An arginine on a β-strand is the most distinctive residue of this binding site: a long, positively charged side chain on a surface that otherwise offers many greasy ones. It belongs to a DUF317 domain-containing protein from Streptosporangiales, and the binder is an antibody Fv, a heavy and a light variable domain.

Target sequence: MASGFTGERRVHLEALAELLPAYGLVSRMVGAEDPVLWVWHPRTARQTIVFATPSNDGWQLLWSPGGQGAANDLERAAIALRRTLAVDEPDHSDNPDNSDHPDHPDHPGRSG

Starting binder, heavy chain then light chain: VH: EVQLQQFGAELVKPGASVKISCKASGYTFENYQMDWVKQSHGKSLEWIGDIFTSQGYKVYNQKFKGKATLTVDKSSSTAYMELRSLTSEDTAIYYCARMAGGGADHWGQGTSVTVSS VL: DIVMTQSPSSLSVSAGEKVTMSCKSSQSLFLKSQGKNFLAWYQQKPGQPPKLLISGASNRASGVPDRFTGSGSGTDFTLTISSVQAEDLAVYYCQNIVSDPLTFGAGTKLELK

The two are predicted to dock like this:
């Protein structure tokens, strides 16, 4: 029998994985006894690994760099993951000033 | 330019251990996982495992548990694989490869490990 | 473990000919939750490390010529080279990317007459 955390951890990560395609992200579960979720953006090729960990206020989702979300608010977590992974390099011009914030920049999706 | 630098050759005695390095450059090391792959002469590729460089999470092919140990040094952007209790069956070329979501998109040139016996 | 079976083990063809090689998996590489196949193809030229050609069964990697086409889904996958060139002399490997261990096929060796 797995520890009390493995089954619950898997449930949270699977729930996130089901939601992520709506945010343009791809994911795969990794690990049997200590599962994590591998998440990547098919266009930018950026990727990260999401851990689920218990806390006093419920389960948290953690990823690098510096990402955090609550397992009871998966939509906010998915939005934060998309923002993390959809980042393009700016063209050293630092200023898409007006009205560019709603779009994430176009960039070639590629593995690699 | 993404580069993965490996040394070309290691000659070792049976029963010894060897630690192979893979120094990454040209990208943010912590944003990608590093895979390790074995290729015996004239044979197919065998996946050894990977390490998620940012937090050190490791996944091993069961065949290589106890044989291989994967580590990273983030400050030098270097991944390592240690092979222990070497036998002639461990003689092979060992590649590090940067794993993107859809496959290993950059590979080192490989380290040839020869176990003399 | 997912067994990856490639056929034929070798091909010998003339430059300009079309070649097709097969990769079959013992379990589906299509992950329904993601709507995608998790299959990669690699080219390994003599004396070189492998090079990624195709991800996701059909997506050419950056810099890979249009003559390389990946197709198939589920358990049956095909790599096609529409007009073989001299520099295509290599061994071609498929790899399961859907679940650990990320197993490779035994390869298809392409030789030019």
């Amino acid at each position: 029998m797995a520890s009390g955390f493995t089954g619950e951890r898997r449930v949270h990560l699977e729930a996130l994985a089901e939601l992520l395609p709506a945010y343009g992200l791809v994911s795969r579960m990794v690990g049997a006894e200590d599962p994590v979720l591998w998440v990547w953006h098919p266009r930018t090729a950026r990727q990260t690994i999401v851990f689920a960990t218990p806390s006093n206020d419920g389960w948290q989702l953690l990823w690098s760099p510096g990402g955090q979300g609550a397992a009871n608010d998966l939509e906010r977590a998915a939005i934060a993951l998309r923002r993390t992974l959809a980042v393009d390099e700016p063209d050293h011009s630092d200023n898409p000033d007006n009205s560019d914030h709603p779009d994430h920049p176009d960039h070639p999706g590629r593995s690699g | 330019e993404v580069q993965l630098q490996q040394f070309g050759a290691e000659l070792v005695k049976p029963g010894a251990s060897v630690k192979i390095s893979c120094k990454a450059s040209g990208y943010t090391f912590e944003n990608y996982q590093m895979d390790w792959v074995k290729q015996s002469h004239g044979k197919s590729l065998e996946w050894i495992g990977d390490i998620f460089t940012s937090q050190g999470y490791k996944v091993y092919n069961q065949k290589f548990k106890g044989k291989a140990t994967l580590t990273v040094d983030k400050s030098s952007s270097t991944a390592y694989m240690e092979l222990r209790s070497l036998t002639s069956e461990d003689t092979a070329i060992y590649y590090c490869a940067r794993m993107a979501g859809g496959g290993a998109d950059h590979w080192g040139q490989g380290t040839s490990v020869t176990v003399s016996s | 473990d997912i067994v990856m079976t490639q056929s034929p083990s070798s091909l010998s063809v003339s430059a300009g000919e079309k070649v097709t090689m097969s990769c079959k998996s013992s379990q589906s590489l299509f992950l329904k939750s993601q709507g995608k196949n998790f299959l990669a193809w690699y080219q390994q030229k003599p004396g070189q490390p492998p090079k990624l050609l195709i991800s996701g069964a059909s997506n050419r990697a950056s810099g890979v010529p249009d003559r390389f086409t990946g197709s198939g889904s589920g358990t049956d996958f095909t790599l096609t080279i529409s007009s073989v060139q001299a520099e295509d002399l290599a061994v071609y490997y498929c790899q399961n990317i859907v679940s650990d261990p990320l197993t490779f096929g035994a390869g298809t060796k392409l030789e030019l007459k």

Binder residues carry the prefix H: or L: and are numbered sequentially along each chain; residues without a prefix belong to the target. The arginine is Arg28. In the starting model, the light chain met it with L:Asp100, while the heavy chain covered a hydrophobic patch that included the target's Trp38, Ile49 and Phe51. Every structure here was computed, and the effect of each change was inferred from how a prediction model judged the interface, not from any measurement. Whether any of these designs really binds is unknown. Each design was compared with the parent sequence, meaning the best one so far.

The first design combined H:F52I and L:I97N: probably a much worse binder. The parent sequence was kept. In it, H:Phe52 in CDR-H2 lay against the target's Trp38 and Ile49, and the backbone of L:Ile97 in CDR-L3 hydrogen-bonded to Arg28. The model placed the variant too unsurely for its new contacts to be read. Isoleucine is greasy but has no aromatic ring, which may have suited the target's tryptophan less well, though the two changes cannot be separated.

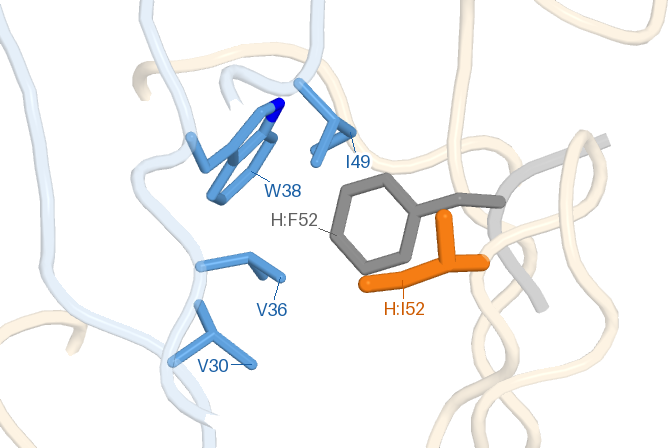
Close-up of H:F52I near the target's Trp38 and Ile49, with the old side chain in gray, the new one in orange and the target's residues in blue. Only one of the repeated predictions is pictured each time, with dashes for its possible hydrogen bonds; some don't hold up in repeat predictions, and the text doesn't count them.

So here's the deal with the L:D100Y variant: it was predicted to bind the target far worse, and the parent sequence stood. L:Asp100 sits in CDR-L3, where its negative charge formed a salt bridge with the target's Arg28. Tyrosine is neutral and cannot replace that charge pair, which probably explains much of the loss. This was a single change, so the drop belongs to this position alone. The model offered no trustworthy placement for the new side chain.

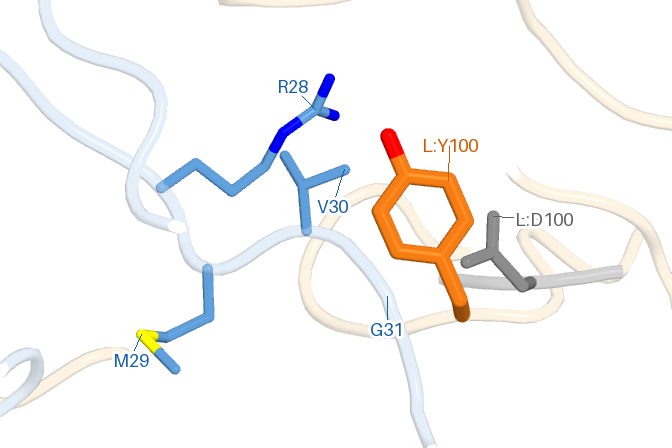
Close-up of L:D100Y beside the target's Arg28 and Gly31.

As a result of H:Q55L plus H:Y57K, affinity toward the target was predicted to be lost, and neither change was kept. Both residues are in CDR-H2. H:Leu55 still rested on the target's Phe51, as H:Gln55 had. H:Tyr57 had touched the target's Asp34, Val36, Ile49 and Phe51, with its side chain hydrogen-bonded to the backbone of Asp34. H:Lys57 kept that hydrogen bond and added a salt bridge to Asp34, but lost Ile49 and Phe51. The binder also shifted, and the backbone of H:Gly101 gained a hydrogen bond to the target's Gln47. One reading is that the new charge pair did not make up for the lost aromatic surface.

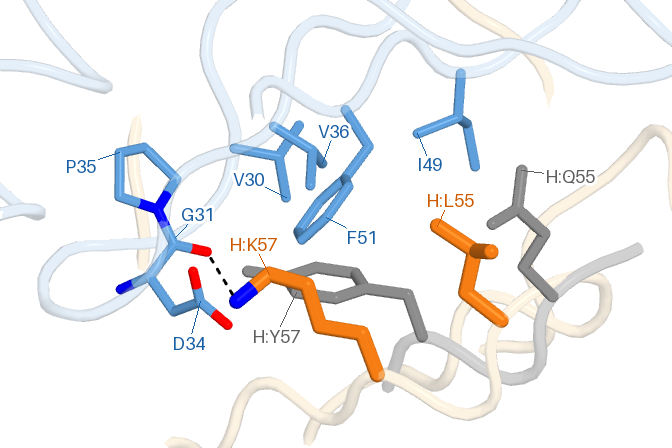
Close-up of H:Y57K and H:Q55L near the target's Asp34, Ile49 and Phe51.

The variant with H:Y57F and L:S99P had a predicted affinity for the target far lower than that of the parent sequence, which therefore stayed in place. Phenylalanine keeps the ring of H:Tyr57 but lacks its hydroxyl, so it could not have made the side-chain hydrogen bond to the backbone of the target's Asp34. L:Ser99, in CDR-L3, had only grazed Arg28; proline there stiffens the chain. Either change could have done the damage, and the uncertain model does not say which.

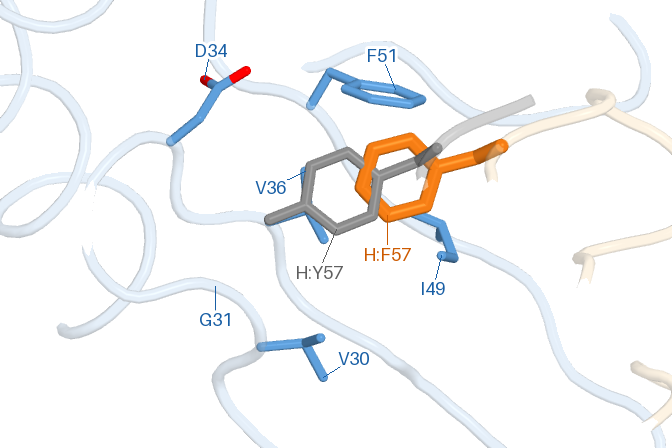
Close-up of H:Y57F near the target's Asp34, Val36, Ile49 and Phe51.

If L:I97A were tested, it should come out about level with the parent sequence, according to the prediction. It was not carried forward. The contact at this position survived: the backbone of L:Ala97 hydrogen-bonded to the target's Arg28 just as that of L:Ile97 had. The likely reason for the small effect is that the side chain itself did little here. The binder settled slightly differently, with H:Gln55 now touching the target's Ile49 and L:Leu31 touching Arg28.

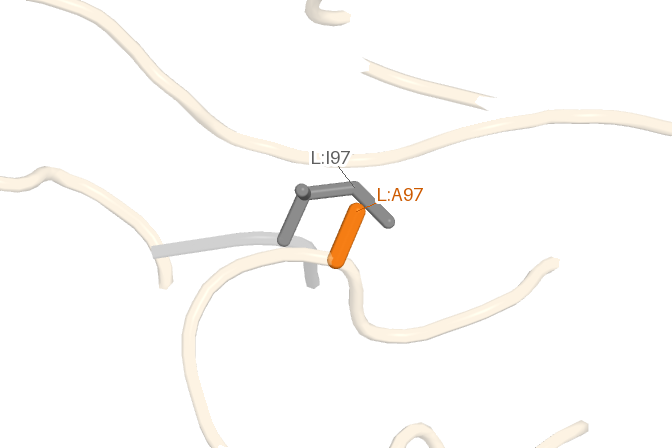
Close-up of L:I97A, where no target residue is close enough to be drawn.

What L:S33D and L:S55T did to binding, by prediction, was leave it about as it was, and the parent sequence did not change. L:Ser33 in CDR-L1 lay against the target's Glu18, and L:Asp33 did the same. Two negative charges side by side would not normally be welcome, yet no penalty showed. L:Ser55, a framework residue, had hydrogen-bonded to the target's Ser111; L:Thr55 held no lasting contact. Elsewhere, H:Asn31 picked up a hydrogen bond to the target's Glu89. These gains and losses may have balanced, but the contacts cannot prove it.

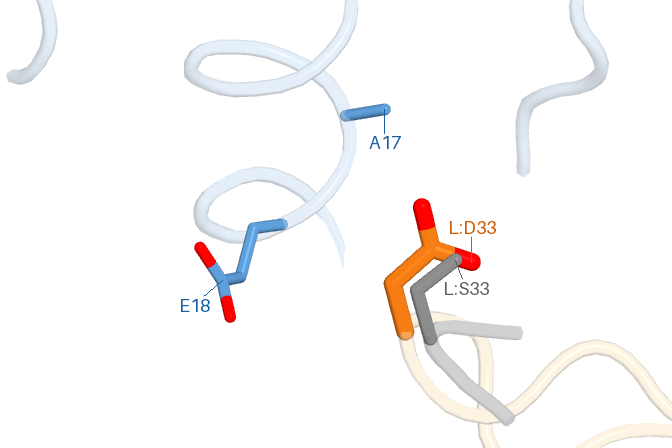
Close-up of L:S33D near the target's Ala17 and Glu18.

The next design paired H:Y57T with H:G102V: probably a much worse binder. The parent sequence was retained. Threonine has a hydroxyl but no ring, so it is too small to cover the target's Val36, Ile49 and Phe51 as H:Tyr57 did. H:Gly102, in CDR-H3, had only skimmed the target's Trp40, and valine adds bulk there. The loss of aromatic surface is a plausible cause, but the changes came together and no reliable contacts could be read.

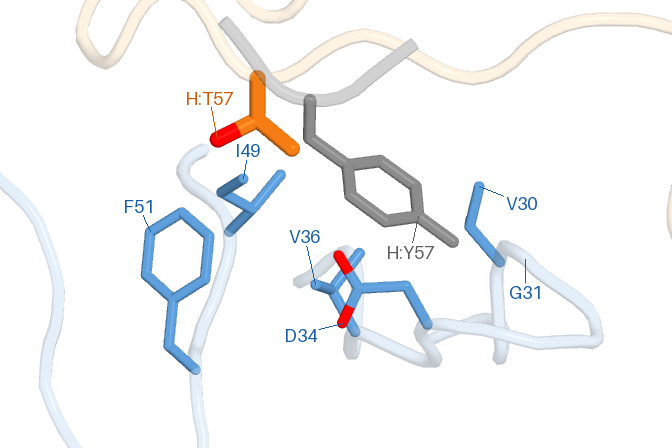
Close-up of H:Y57T near the target's Asp34, Val36, Ile49 and Phe51.

So here's the deal with the L:Q34V variant: it was predicted to bind the target far worse, and the change was dropped. L:Gln34 in CDR-L1 had used its side chain to hydrogen-bond to the backbone of the target's Ala17 and Ser27 and to the side chain of Ser27, which it also lay against. Valine's side chain cannot hydrogen-bond at all, and that is the likeliest reason for the drop. Nothing else was altered, so the loss can be assigned to this position, even though the variant's own pose was unclear.

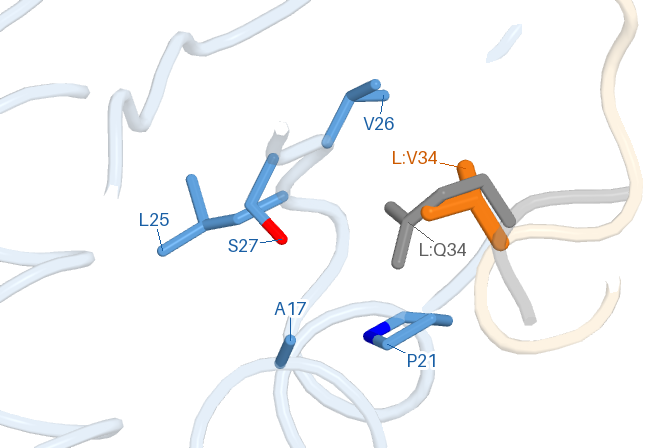
Close-up of L:Q34V near the target's Ala17 and Ser27.

As a result of H:N31H, affinity toward the target was predicted to be gained, and the change became part of the parent sequence. H:Asn31 in CDR-H1 had made only glancing contact with the target's Arg46 and Gln47. H:His31 hydrogen-bonded to both Arg46 and Glu89 and lay against them. Histidine is larger than asparagine and still polar, which may be why it found more to hold. The pose moved too: H:Thr28 hydrogen-bonded to Glu89, H:Gln55 reached the target's Ile49, and L:Leu31 reached Arg28.

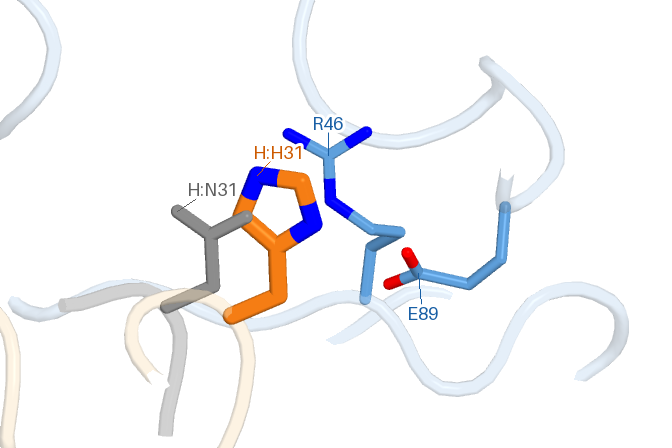
Close-up of H:N31H beside the target's Arg46 and Glu89.

The variant with L:V98N and L:S99H had a predicted affinity for the target lower than that of the parent sequence, so neither change was adopted. L:Asn98 grazed the target's Arg28 much as L:Val98 had, while L:His99 lost the slight contact of L:Ser99. Farther off, H:His31 no longer lay against Glu89, nor L:Leu31 against Arg28. Histidine can carry a positive charge, which would be unhelpful near an arginine, but the pair leaves the cause open.

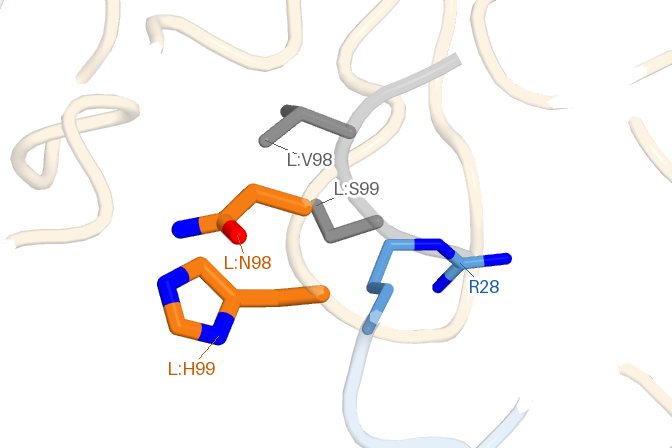
Close-up of L:V98N and L:S99H near the target's Arg28.

If L:S99E were tested, it should come out about level with the parent sequence, by prediction; it was not kept. On paper, a negative charge near the target's Arg28 looks attractive. In the model, though, L:Glu99 only brushed Arg28, as L:Ser99 had, and formed no salt bridge. An opposite charge probably helps little unless it actually engages its partner.

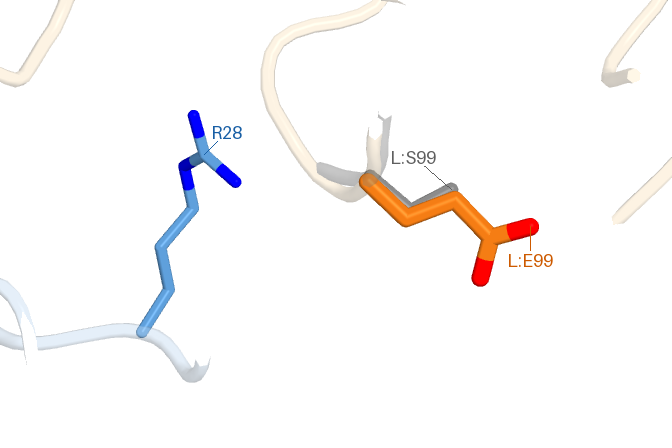
Close-up of L:S99E near the target's Arg28.

What H:Q33W and H:G102P did to binding, by prediction, was strengthen it, and both were carried into the parent sequence. H:Gln33 in CDR-H1 had touched the target's Trp38 and Gln47. H:Trp33 gave up Gln47 but covered Val30, Trp38 and Ile49. Its large aromatic surface suits such a greasy patch, a likely contributor to the gain. H:Pro102 still made only marginal contact with Trp40. Around them, H:Phe52 moved from Trp38 to Thr48, L:Phe38 reached Arg28, and L:Asp100 hydrogen-bonded to the backbone of Gly31. Contacts from H:Thr28 to Glu89 and from H:Tyr32 to Ala45 were lost. The share due to each change is unknown.

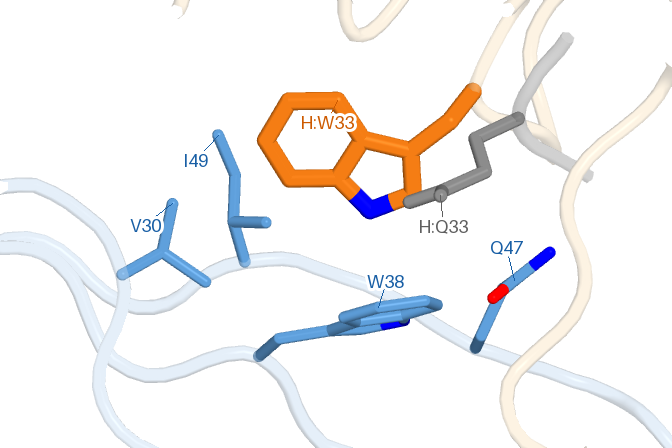
Close-up of H:Q33W over the target's Val30, Trp38 and Ile49.

Next came H:Q55R with L:F38L: probably a worse binder. The parent sequence held. H:Arg55 still lay against the target's Ile49 and Phe51, as H:Gln55 had. L:Phe38 in CDR-L1 had touched Val26, Arg28 and Trp40, whereas L:Leu38 kept only Trp40. Leucine is smaller and not aromatic, which may account for the thinner coverage. Other contacts were traded: L:Asp100 lost its bond to the backbone of Gly31, while the backbone of L:Val98 gained one to Arg28. The two changes were not tested apart.

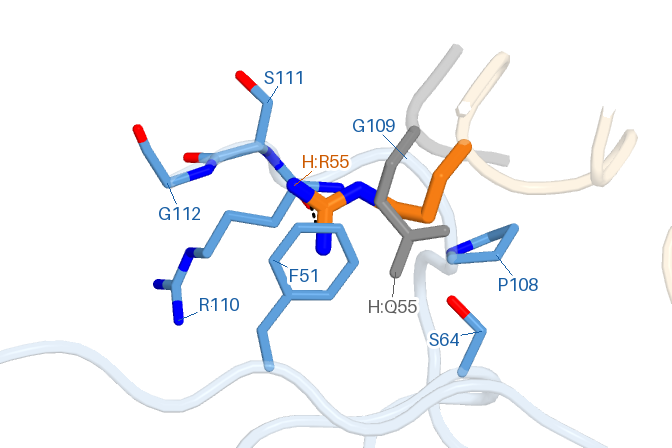
Close-up of H:Q55R near the target's Phe51 and Ser64.

So here's the deal with the L:I97A and L:L102D variant: it was predicted to bind the target better, and both changes joined the parent sequence. The backbone of L:Ala97 kept the hydrogen bond to the target's Arg28. L:Leu102, also in CDR-L3, had merely brushed Arg28, but L:Asp102 formed a salt bridge with it, a natural match of opposite charges. The backbone of L:Val98 also hydrogen-bonded to Arg28, while L:Phe38 moved off it. L:I97A alone had been about neutral in an earlier parent sequence, which points towards L:L102D without proving it.

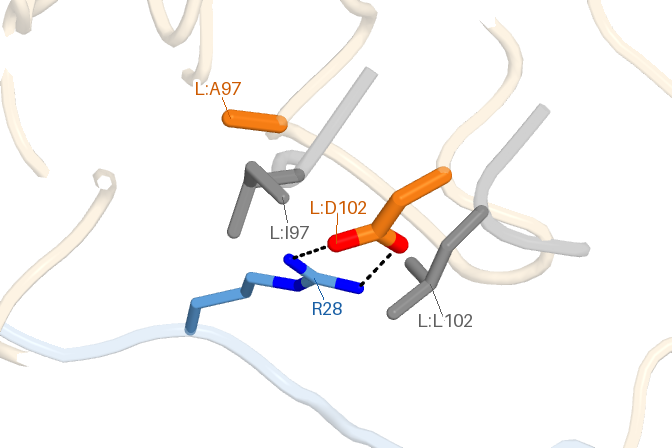
Close-up of L:I97A and L:L102D beside the target's Arg28.

As a result of H:H31N with L:V98A, affinity toward the target was predicted to be neither gained nor lost to any clear extent, and the parent sequence was left alone. H:Asn31 kept a backbone hydrogen bond to the target's Gln47 but gave up the contacts of H:His31 with Arg46 and Glu89. L:Ala98 lost the backbone bond to Arg28 and only skimmed it. The binder shifted, and L:Leu31 moved onto Arg28. The contacts do not explain why so much could go at so little cost.

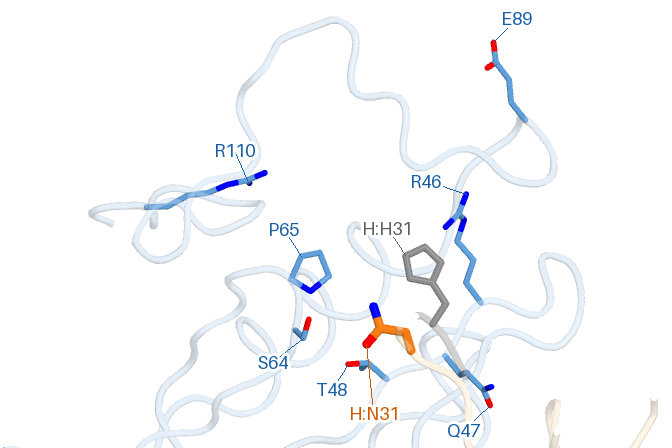
Close-up of H:H31N near the target's Arg46, Gln47 and Glu89.

The variant with H:Q55N and H:Y57V had a predicted affinity for the target lower than that of the parent sequence, and it was set aside. H:Asn55, one carbon shorter than glutamine, only grazed the target's Ile49 and Phe51. H:Val57 still lay against those two residues but lost Val36, along with the side-chain hydrogen bonds H:Tyr57 had made to the backbone of Val30 and Asp34. Valine has no polar group to make them, a probable part of the loss.

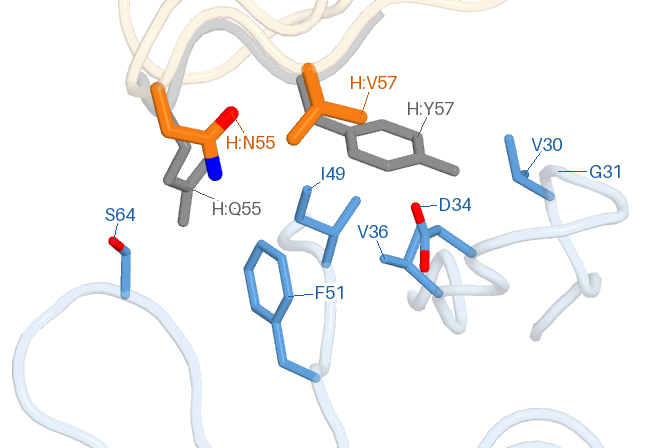
Close-up of H:Y57V and H:Q55N near the target's Asp34, Val36, Ile49 and Phe51.

The best design overall was therefore the one carrying H:N31H, H:Q33W, H:G102P, L:I97A and L:L102D, predicted to bind far better than the starting binder.

Final binder, heavy chain then light chain: VH: EVQLQQFGAELVKPGASVKISCKASGYTFEHYWMDWVKQSHGKSLEWIGDIFTSQGYKVYNQKFKGKATLTVDKSSSTAYMELRSLTSEDTAIYYCARMAGPGADHWGQGTSVTVSS VL: DIVMTQSPSSLSVSAGEKVTMSCKSSQSLFLKSQGKNFLAWYQQKPGQPPKLLISGASNRASGVPDRFTGSGSGTDFTLTISSVQAEDLAVYYCQNAVSDPDTFGAGTKLELK

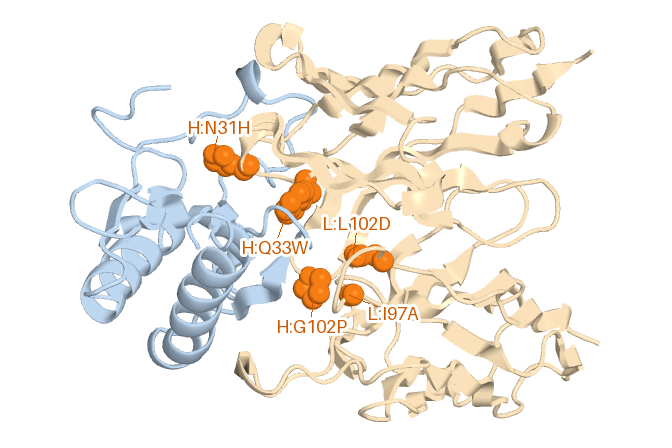
The whole final complex, with the target in pale blue, the binder in pale orange and the side chains that differ from the start shown as orange spheres.

For this target, the predictions favor a heavy chain that brings aromatic surface to the patch around Val30, Trp38, Ile49 and Phe51. H:Trp33 and H:Phe52 supply it, and H:Tyr57 adds side-chain hydrogen bonds to the target's backbone. Lysine, phenylalanine, threonine and valine at H:57 all appeared in designs that fared worse, so tyrosine looks well worth keeping, although each came with a second change. H:Gln55 also seems best left alone, with the same caution. At H:31, histidine helped when introduced, but its later reversal, made together with another change, cost nothing clear.

On the light chain, the predictions favor negative charge that truly engages the target's Arg28. L:Asp100 should not become tyrosine, and L:Asp102 probably helped; a glutamate at L:99 did not. L:Gln34 needs a side chain that can hydrogen-bond, so valine is one to avoid. An aromatic residue at L:38 seems preferable to leucine, though that rests on a paired change. L:97 works through its backbone and tolerates alanine. In short, this target appears to want aromatic cover over its greasy strands, hydrogen bonds to its exposed backbone, and acids placed where they can reach its arginine.